# Fitting an antibody to the copper chaperone CopZ

The surface this antibody covered on CopZ, a copper chaperone from Megasphaera, ran from the side of a helix across neighbouring strands to a loop bearing cysteine. It offered small hydrophobic side chains and exposed backbone, with a few charged residues among them.

Target sequence: MGFFSNLFHHDDVSGTKKYVSISGMVCQNCVNHATQALEAVPGVKKAKVNLMRGEAEVIVDDSVKDEDLLKAVVNAGYAATDISLHPKK

Starting heavy and light variable domains: VH: QVQLVQSGAEVKKPGASVKVSCKASGYTSRFAFIHWVRQAPGQGLEWMGYIYPYLDETKYNEKFRGKATMTSDTSASTAYMELSSLRSDDTAVYYCARHGSTTLPFAYWGQGTTVTVSS VL: DIVMTQSPSTLSASVGDRVTITCKASQDISNGLAWYQQKPGKAPKLLISDATTLQSGVPSRFSGSGSGTEFTLTISSLQPDDFATYFCQQTVRLEATFGQGTKLEIK

Backbone model:
Amino acid sequence: MGFFSNLFHHDDVSGTKKYVSISGMVCQNCVNHATQALEAVPGVKKAKVNLMRGEAEVIVDDSVKDEDLLKAVVNAGYAATDISLHPKK
Amino acid sequence: QVQLVQSGAEVKKPGASVKVSCKASGYTSRFAFIHWVRQAPGQGLEWMGYIYPYLDETKYNEKFRGKATMTSDTSASTAYMELSSLRSDDTAVYYCARHGSTTLPFAYWGQGTTVTVSS
Amino acid sequence: DIVMTQSPSTLSASVGDRVTITCKASQDISNGLAWYQQKPGKAPKLLISDATTLQSGVPSRFSGSGSGTEFTLTISSLQPDDFATYFCQQTVRLEATFGQGTKLEIK
């Protein structure tokens, strides 16, 4: 559903995708806060936070450690409960 | 399926310290937070703080800053909370607690450790 | 800081009664609220997460409602095993805060 509509605007940012599981986000302000915290990490190219999934998709260069991403989320006040190379199902 | 087992009851004199342990068993995540919660006799629940062992990060409720010290030994799956300079009003039950895998509520609690401070 | 205020502090009721306990948050917490039951000498037990989600093994006579700043725990037909203290907790931040508790006593 909608899988053909995005041919021209996805994946023009290069880097490694990582997925951070986040607990405690209940509204759009929480999503914005987590996004800003992740994007403030040096070497993060893009962060997309999904409220319904409790998950951030983060595109990073080689300088970014998993610990940097987890710390950014925790310092923003949310529980970082997992990080992986694949989205949580 | 996670169990939290705490160290046994302690009786201490004013001015002493005590270190309470909380050992996790069963399936656990390396990203788990361990929280500490105090309950004075006949009173409600007070959040004391957490440790996030993966990053060795701690956060304290300001009321307990300088009173409580939270540490962990990840190789032993054990978190610790030390209380210093004990006073009689530190008499309480101290719980460790953990989130469930997907939510912030505390799905798992230790059995509690009673600390009694008396002269 | 998010302050949680519970009422009443003590509630006397009989077996079979419908009881309600309320919890108010000092700011909008959406559905980020949990309810706990605690019996004397035991650790709290999680009953409800996300304001309305009943935990596994919790009897269906327990229900939660509310969103934003006002929340209710309801026991539809009180049983002897339900006499305990109940706590709410905001679950929007890692820095947990609890309501003061409601002691539910036999009348």

All structures and binding effects here were computed rather than measured, so they may be mistaken. Numbering runs sequentially along each chain, not by an antibody scheme. Antibody residues are labelled heavy or light, and all others belong to CopZ. Each design was built on, and compared with, the best one so far, called the baseline.

## Design 1: heavy Leu31 and His102

Leucine in place of heavy Phe31, with histidine in place of heavy Thr102, had a negative predicted effect. The phenylalanine, in CDR-H1, had rested against Leu70, Thr81, Asp82 and Ile83, and the smaller leucine missed Ile83. In CDR-H3, a backbone hydrogen bond to Ser23 gave way to glancing contacts with Ser23 and Lys88. Either loss could have mattered, and the baseline stood.

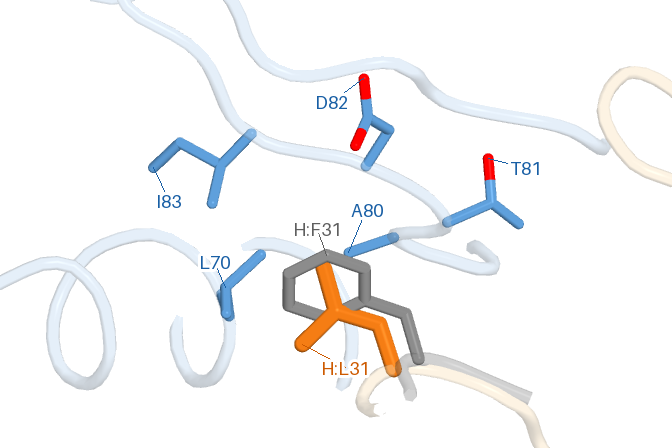
Leucine (orange) in place of heavy Phe31 (gray), with CopZ's Leu70, Thr81, Asp82 and Ile83 in blue. Dashes in these pictures mark polar contacts in a single prediction; the discussion ignores those that don't recur across predictions.

## Design 2: heavy Tyr31 and Leu33

With tyrosine in place of heavy Phe31 and leucine in place of heavy Phe33, the predicted effect was strongly negative. Heavy Phe33 had covered Val74 and Ala79, so both replacements altered rings lying on hydrophobic surface. The new complex could not be modelled reliably, leaving the cause unresolved.

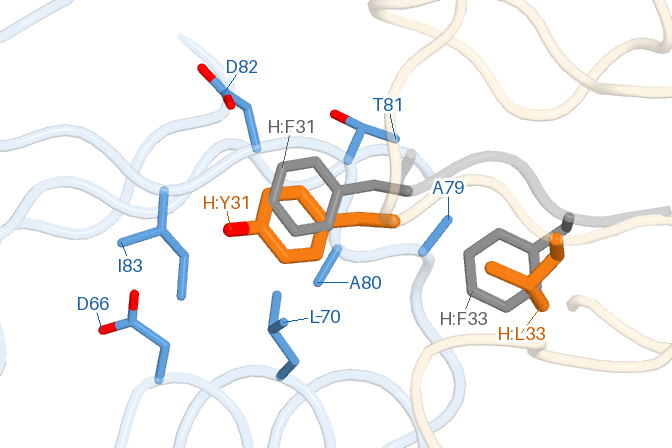
Tyrosine and leucine in place of heavy Phe31 and Phe33, near CopZ's Leu70, Ala79 and Ile83.

## Design 3: heavy Ser103 and light Phe92

Serine went in place of heavy Thr103 and phenylalanine in place of light Val92, and the predicted effect was positive. The serine only brushed Ser23, as threonine had. In CDR-L3, valine had met Val26 alone, whereas the ring reached Cys30 too. Broader hydrophobic cover was a plausible reason, though neither replacement was tested separately. Both entered the baseline.

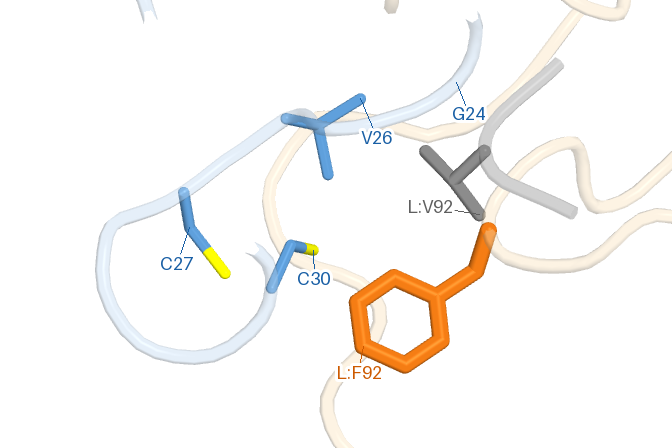
Phenylalanine in place of light Val92, beside CopZ's Val26 and Cys30.

## Design 4: heavy Tyr55 and light Met94

Tyrosine in place of heavy Leu55 and methionine in place of light Leu94 produced a large negative predicted effect. Heavy Leu55, in CDR-H2, had lain along the helix at Glu67, Leu70 and Lys71. Light Leu94, in CDR-L3, had nestled among Val74, Gly77, Tyr78 and Ala79, its backbone hydrogen-bonded to that of Gly77. Longer side chains may have fitted poorly, but no dependable structure emerged to show it.

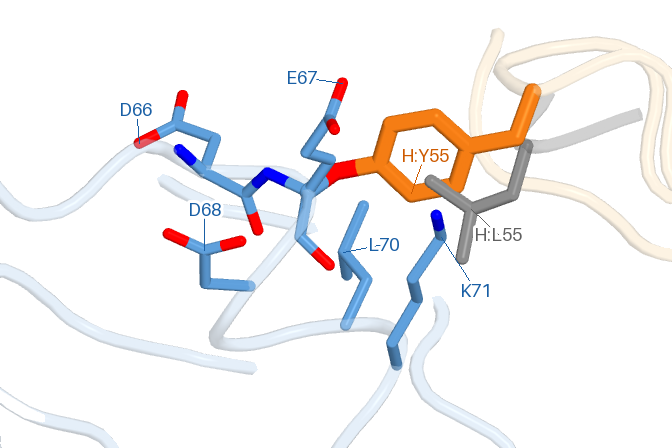
Tyrosine in place of heavy Leu55, near CopZ's Glu67, Leu70 and Lys71.

## Design 5: heavy Ser105

For serine in place of heavy Pro105, the predicted effect was positive, and the replacement was kept. Neither residue at this CDR-H3 position made lasting contact with CopZ, so contacts did not explain the gain. Proline restricts the backbone, and removing it may have let the loop settle differently.

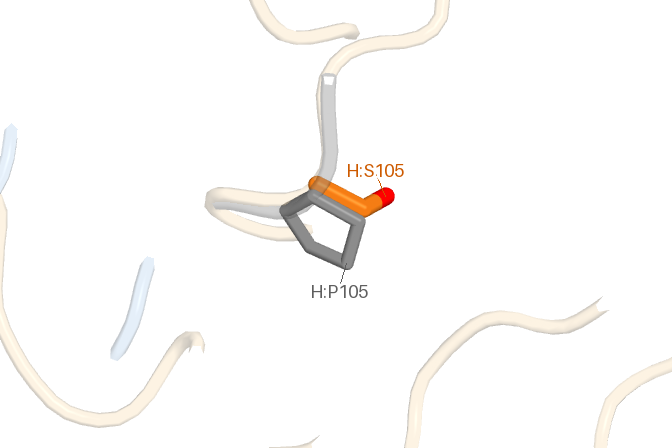
Serine in place of heavy Pro105, with no CopZ residue near enough to draw.

## Design 6: heavy Met31 and light Val94

This design put methionine in place of heavy Phe31 and valine in place of light Leu94. Its predicted effect was strongly negative. Methionine reached the same residues as the ring. The shorter valine kept the backbone hydrogen bond to Gly77 but lost leucine's packing against Val74, Gly77, Tyr78 and Ala79, a likely contributor. Elsewhere, light Phe92 left Cys30, while heavy Thr102 regained a backbone bond to Ser23 that had lapsed in the baseline.

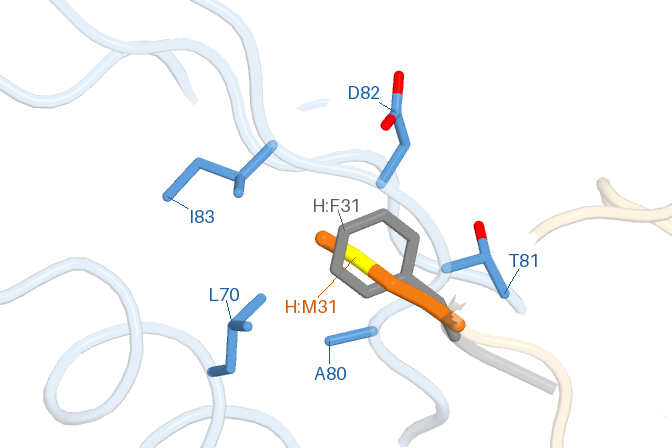
Methionine in place of heavy Phe31, with CopZ's Leu70, Thr81, Asp82 and Ile83.

## Design 7: heavy Leu33 and light Tyr94

Pairing leucine in place of heavy Phe33 with tyrosine in place of light Leu94 gave a sharply negative predicted effect. Both original residues had pressed on Val74 and Ala79. Shrinking one while enlarging the other may have spoiled that shared fit, although the antibody's placement was too uncertain to tell.

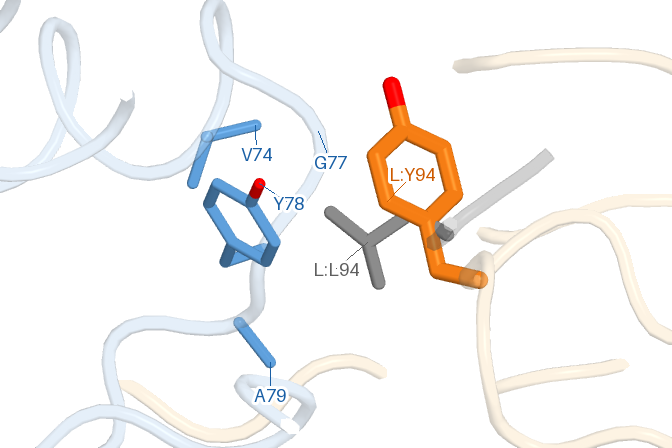
Tyrosine in place of light Leu94, near CopZ's Val74, Gly77, Tyr78 and Ala79.

## Design 8: heavy Leu57 and Ser102

The predicted effect of leucine in place of heavy Glu57 and serine in place of heavy Thr102 was positive. In CDR-H2, a salt bridge to Lys71 was traded for packing against Val74. The serine skimmed Ser23 and Gly24 as threonine had, and light Arg93 gained a hydrogen bond to His33. Exposed salt bridges often contribute little because water competes for the charges, which may have made the trade affordable. Both replacements joined the baseline.

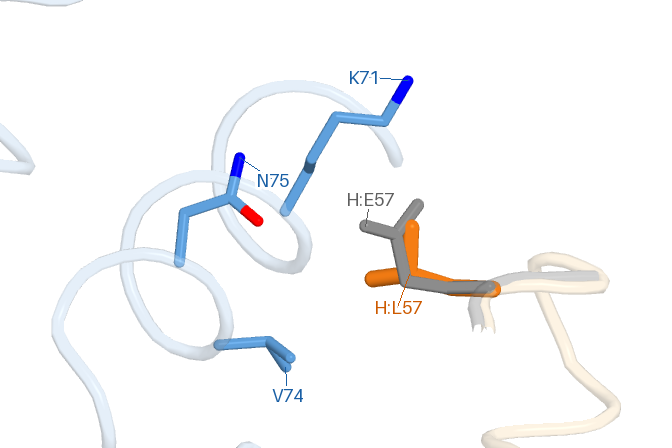
Leucine in place of heavy Glu57, alongside CopZ's Lys71, Val74 and Asn75.

## Design 9: heavy Met31 and Val104

Methionine in place of heavy Phe31 came with valine in place of heavy Leu104, for a strongly negative predicted effect. This time methionine lost Ile83 while retaining Leu70, Thr81 and Asp82. Valine preserved leucine's contacts with Ser23 and Gly24, but light Leu94 slipped off Val74. A flexible chain may have been a poor substitute for a flat ring, though the valine could have shared the blame.

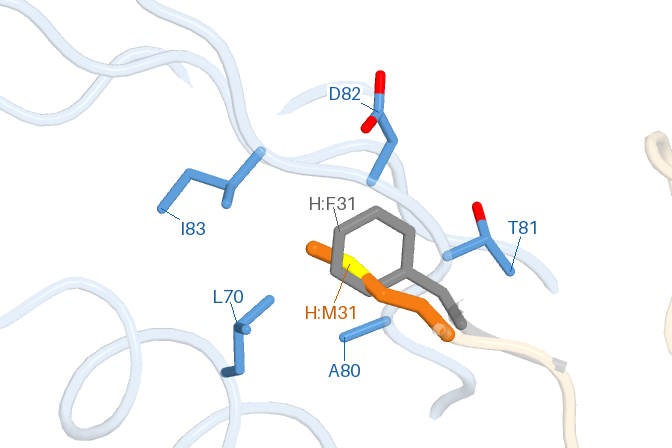
Methionine in place of heavy Phe31, near CopZ's Leu70 and Ala80 through Ile83.

## Design 10: heavy Gln57 and light Phe29

With glutamine in place of heavy Leu57 and phenylalanine in place of light Ile29, the predicted effect was roughly neutral. Glutamine exchanged packing on Val74 for a hydrogen bond to Asn75, perhaps an even trade. In CDR-L1, phenylalanine merely grazed Val26, like isoleucine before it. Neither was carried forward.

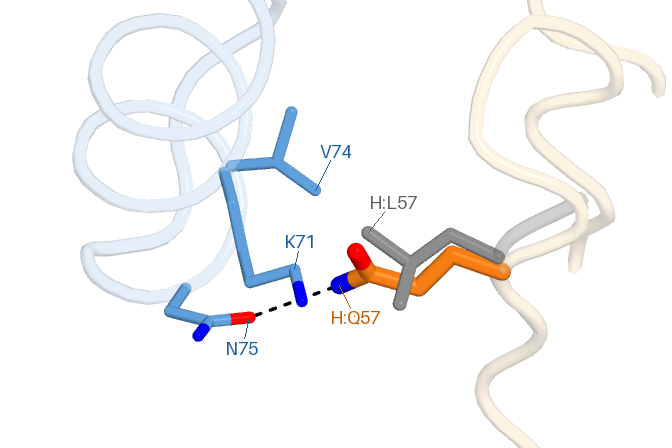
Glutamine in place of heavy Leu57, beside CopZ's Val74 and Asn75.

## Design 11: heavy Pro104 and light Asp95

Proline in place of heavy Leu104 and aspartate in place of light Glu95 had a negative predicted effect. Proline held on to Gly24 but lost Ser23, and may also have strained CDR-H3. The shorter aspartate gave up a faint contact with Gly77. Light Asn31 newly packed against Val26, apparently too little to compensate.

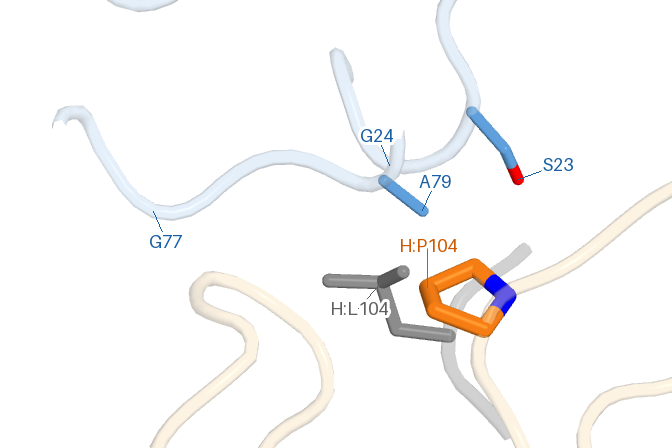
Proline in place of heavy Leu104, near CopZ's Ser23 and Gly24.

## Design 12: heavy Arg33 and light Leu92

When arginine went in place of heavy Phe33 and leucine in place of light Phe92, the predicted effect was strongly negative. The heavy-chain ring had covered Val74 and Ala79, the light-chain ring Val26 and Cys30. Burying a charge against hydrophobic residues is usually costly, but without a trustworthy model of the complex, that explanation remained a guess.

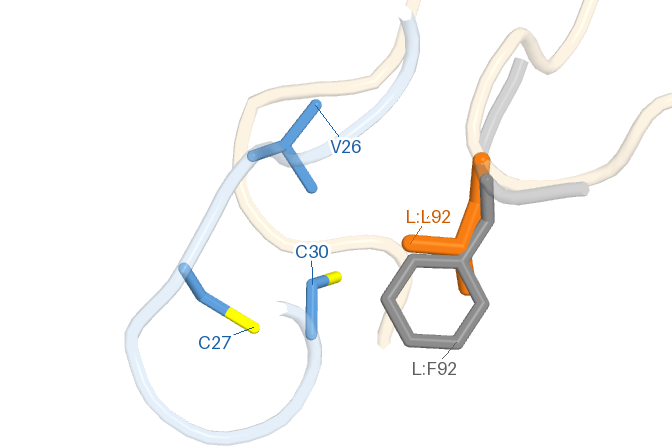
Leucine in place of light Phe92, with CopZ's Val26, Cys27 and Cys30.

## Design 13: light Phe30 and Met93

Here phenylalanine stood in place of light Ser30 and methionine in place of light Arg93. The predicted effect was negative. The ring packed against Val26 and Cys27 but lacked serine's hydrogen bond to the Val26 backbone. Arginine had bonded to His33 and Tyr78 and lain against Gly77 and Tyr78, whereas methionine scarcely reached Gly77. The added hydrophobic contact seemingly did not repay these losses.

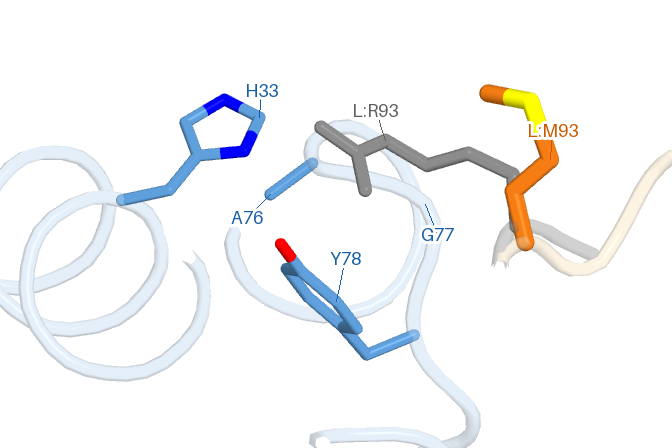
Methionine in place of light Arg93, near CopZ's His33, Gly77 and Tyr78.

## Design 14: heavy Tyr102

Tyrosine in place of heavy Ser102 was essentially neutral in predicted effect. Both residues made only marginal contact with Ser23 and Gly24, suggesting that the extra bulk found nothing to grip. The baseline kept its serine.

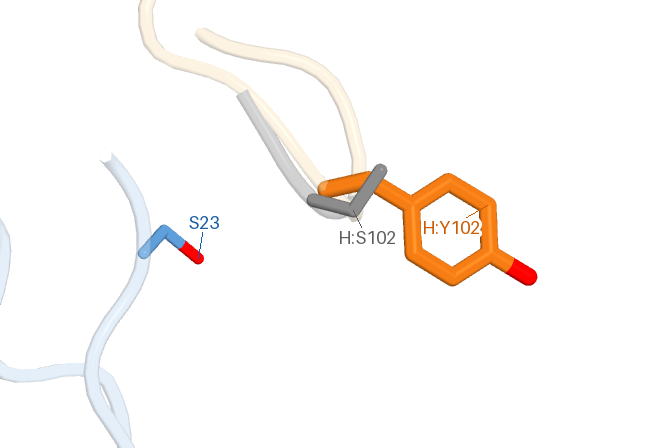
Tyrosine in place of heavy Ser102, beside CopZ's Ser23.

## Design 15: heavy Pro104 and light Gln93

For proline in place of heavy Leu104 together with glutamine in place of light Arg93, the predicted effect was negative. Proline again lost Ser23, and light Leu94 lost Val74. Glutamine, although polar, made neither of arginine's hydrogen bonds to His33 and Tyr78 and only brushed Gly77, possibly for lack of reach.

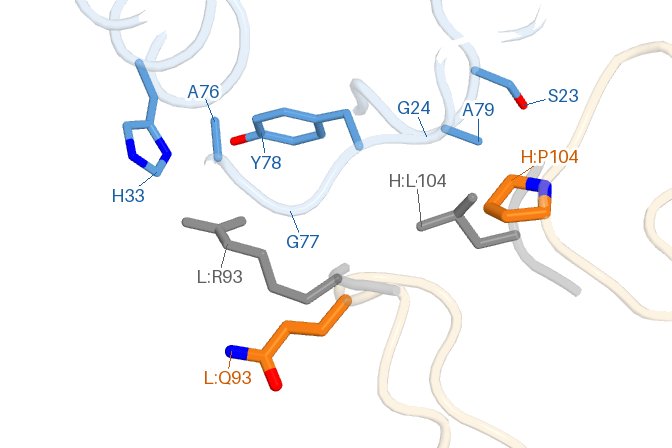
Glutamine in place of light Arg93 and proline in place of heavy Leu104, with CopZ's Ser23, Gly24, His33 and Tyr78.

## Design 16: heavy Trp57 and light Leu92

Tryptophan in place of heavy Leu57, combined with leucine in place of light Phe92, gave a negative predicted effect. Tryptophan spread beyond Val74 to Lys71 and Asn75. The new leucine, however, only skimmed Val26, Cys30 and nearby residues, and light Ser30 lost its bond to the Val26 backbone. A looser hold on that loop may have outweighed the wider helix contact.

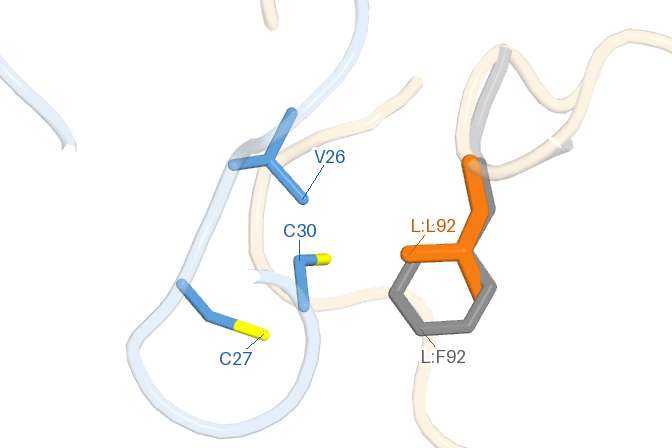
Leucine in place of light Phe92, near CopZ's Val26, Cys27 and Cys30.

## The resulting antibody

Design 8 was the best overall, with a large positive predicted effect relative to the start. It carried heavy Leu57, heavy Ser102, heavy Ser103, heavy Ser105 and light Phe92, and its interface was modelled with confidence.

Final sequences: VH: QVQLVQSGAEVKKPGASVKVSCKASGYTSRFAFIHWVRQAPGQGLEWMGYIYPYLDLTKYNEKFRGKATMTSDTSASTAYMELSSLRSDDTAVYYCARHGSSSLSFAYWGQGTTVTVSS VL: DIVMTQSPSTLSASVGDRVTITCKASQDISNGLAWYQQKPGKAPKLLISDATTLQSGVPSRFSGSGSGTEFTLTISSLQPDDFATYFCQQTFRLEATFGQGTKLEIK

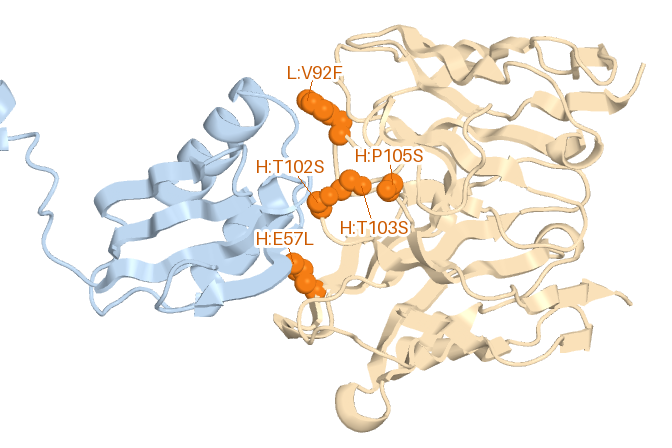
The whole final complex, with CopZ pale blue, the antibody pale orange and side chains that differ from the start as orange spheres.

## What CopZ wanted from a binder

The predictions favored a closely fitted hydrophobic centre over Leu70, Val74, Ala79 and Ile83, supplied by the rings of heavy Phe31 and heavy Phe33 and the branched chains of heavy Leu55 and light Leu94. Every design that altered these fared worse, though always with two replacements at once. Heavy Tyr50, heavy Tyr52 and heavy Tyr54 also lined the helix but were never varied.

Around that centre, the predictions favored an aromatic ring at light 92 over Val26 and Cys30, leucine at heavy 104 against Ser23 and Gly24, and hydrogen bonds from light Ser30 and light Arg93. Heavy 57 appeared to accept leucine or glutamine, and heavy 102 serine or tyrosine. They argued against proline at heavy 105 and probably heavy 104, against resizing or charging the central hydrophobic residues, and against giving up the light chain's hydrogen bonds for extra hydrophobic bulk.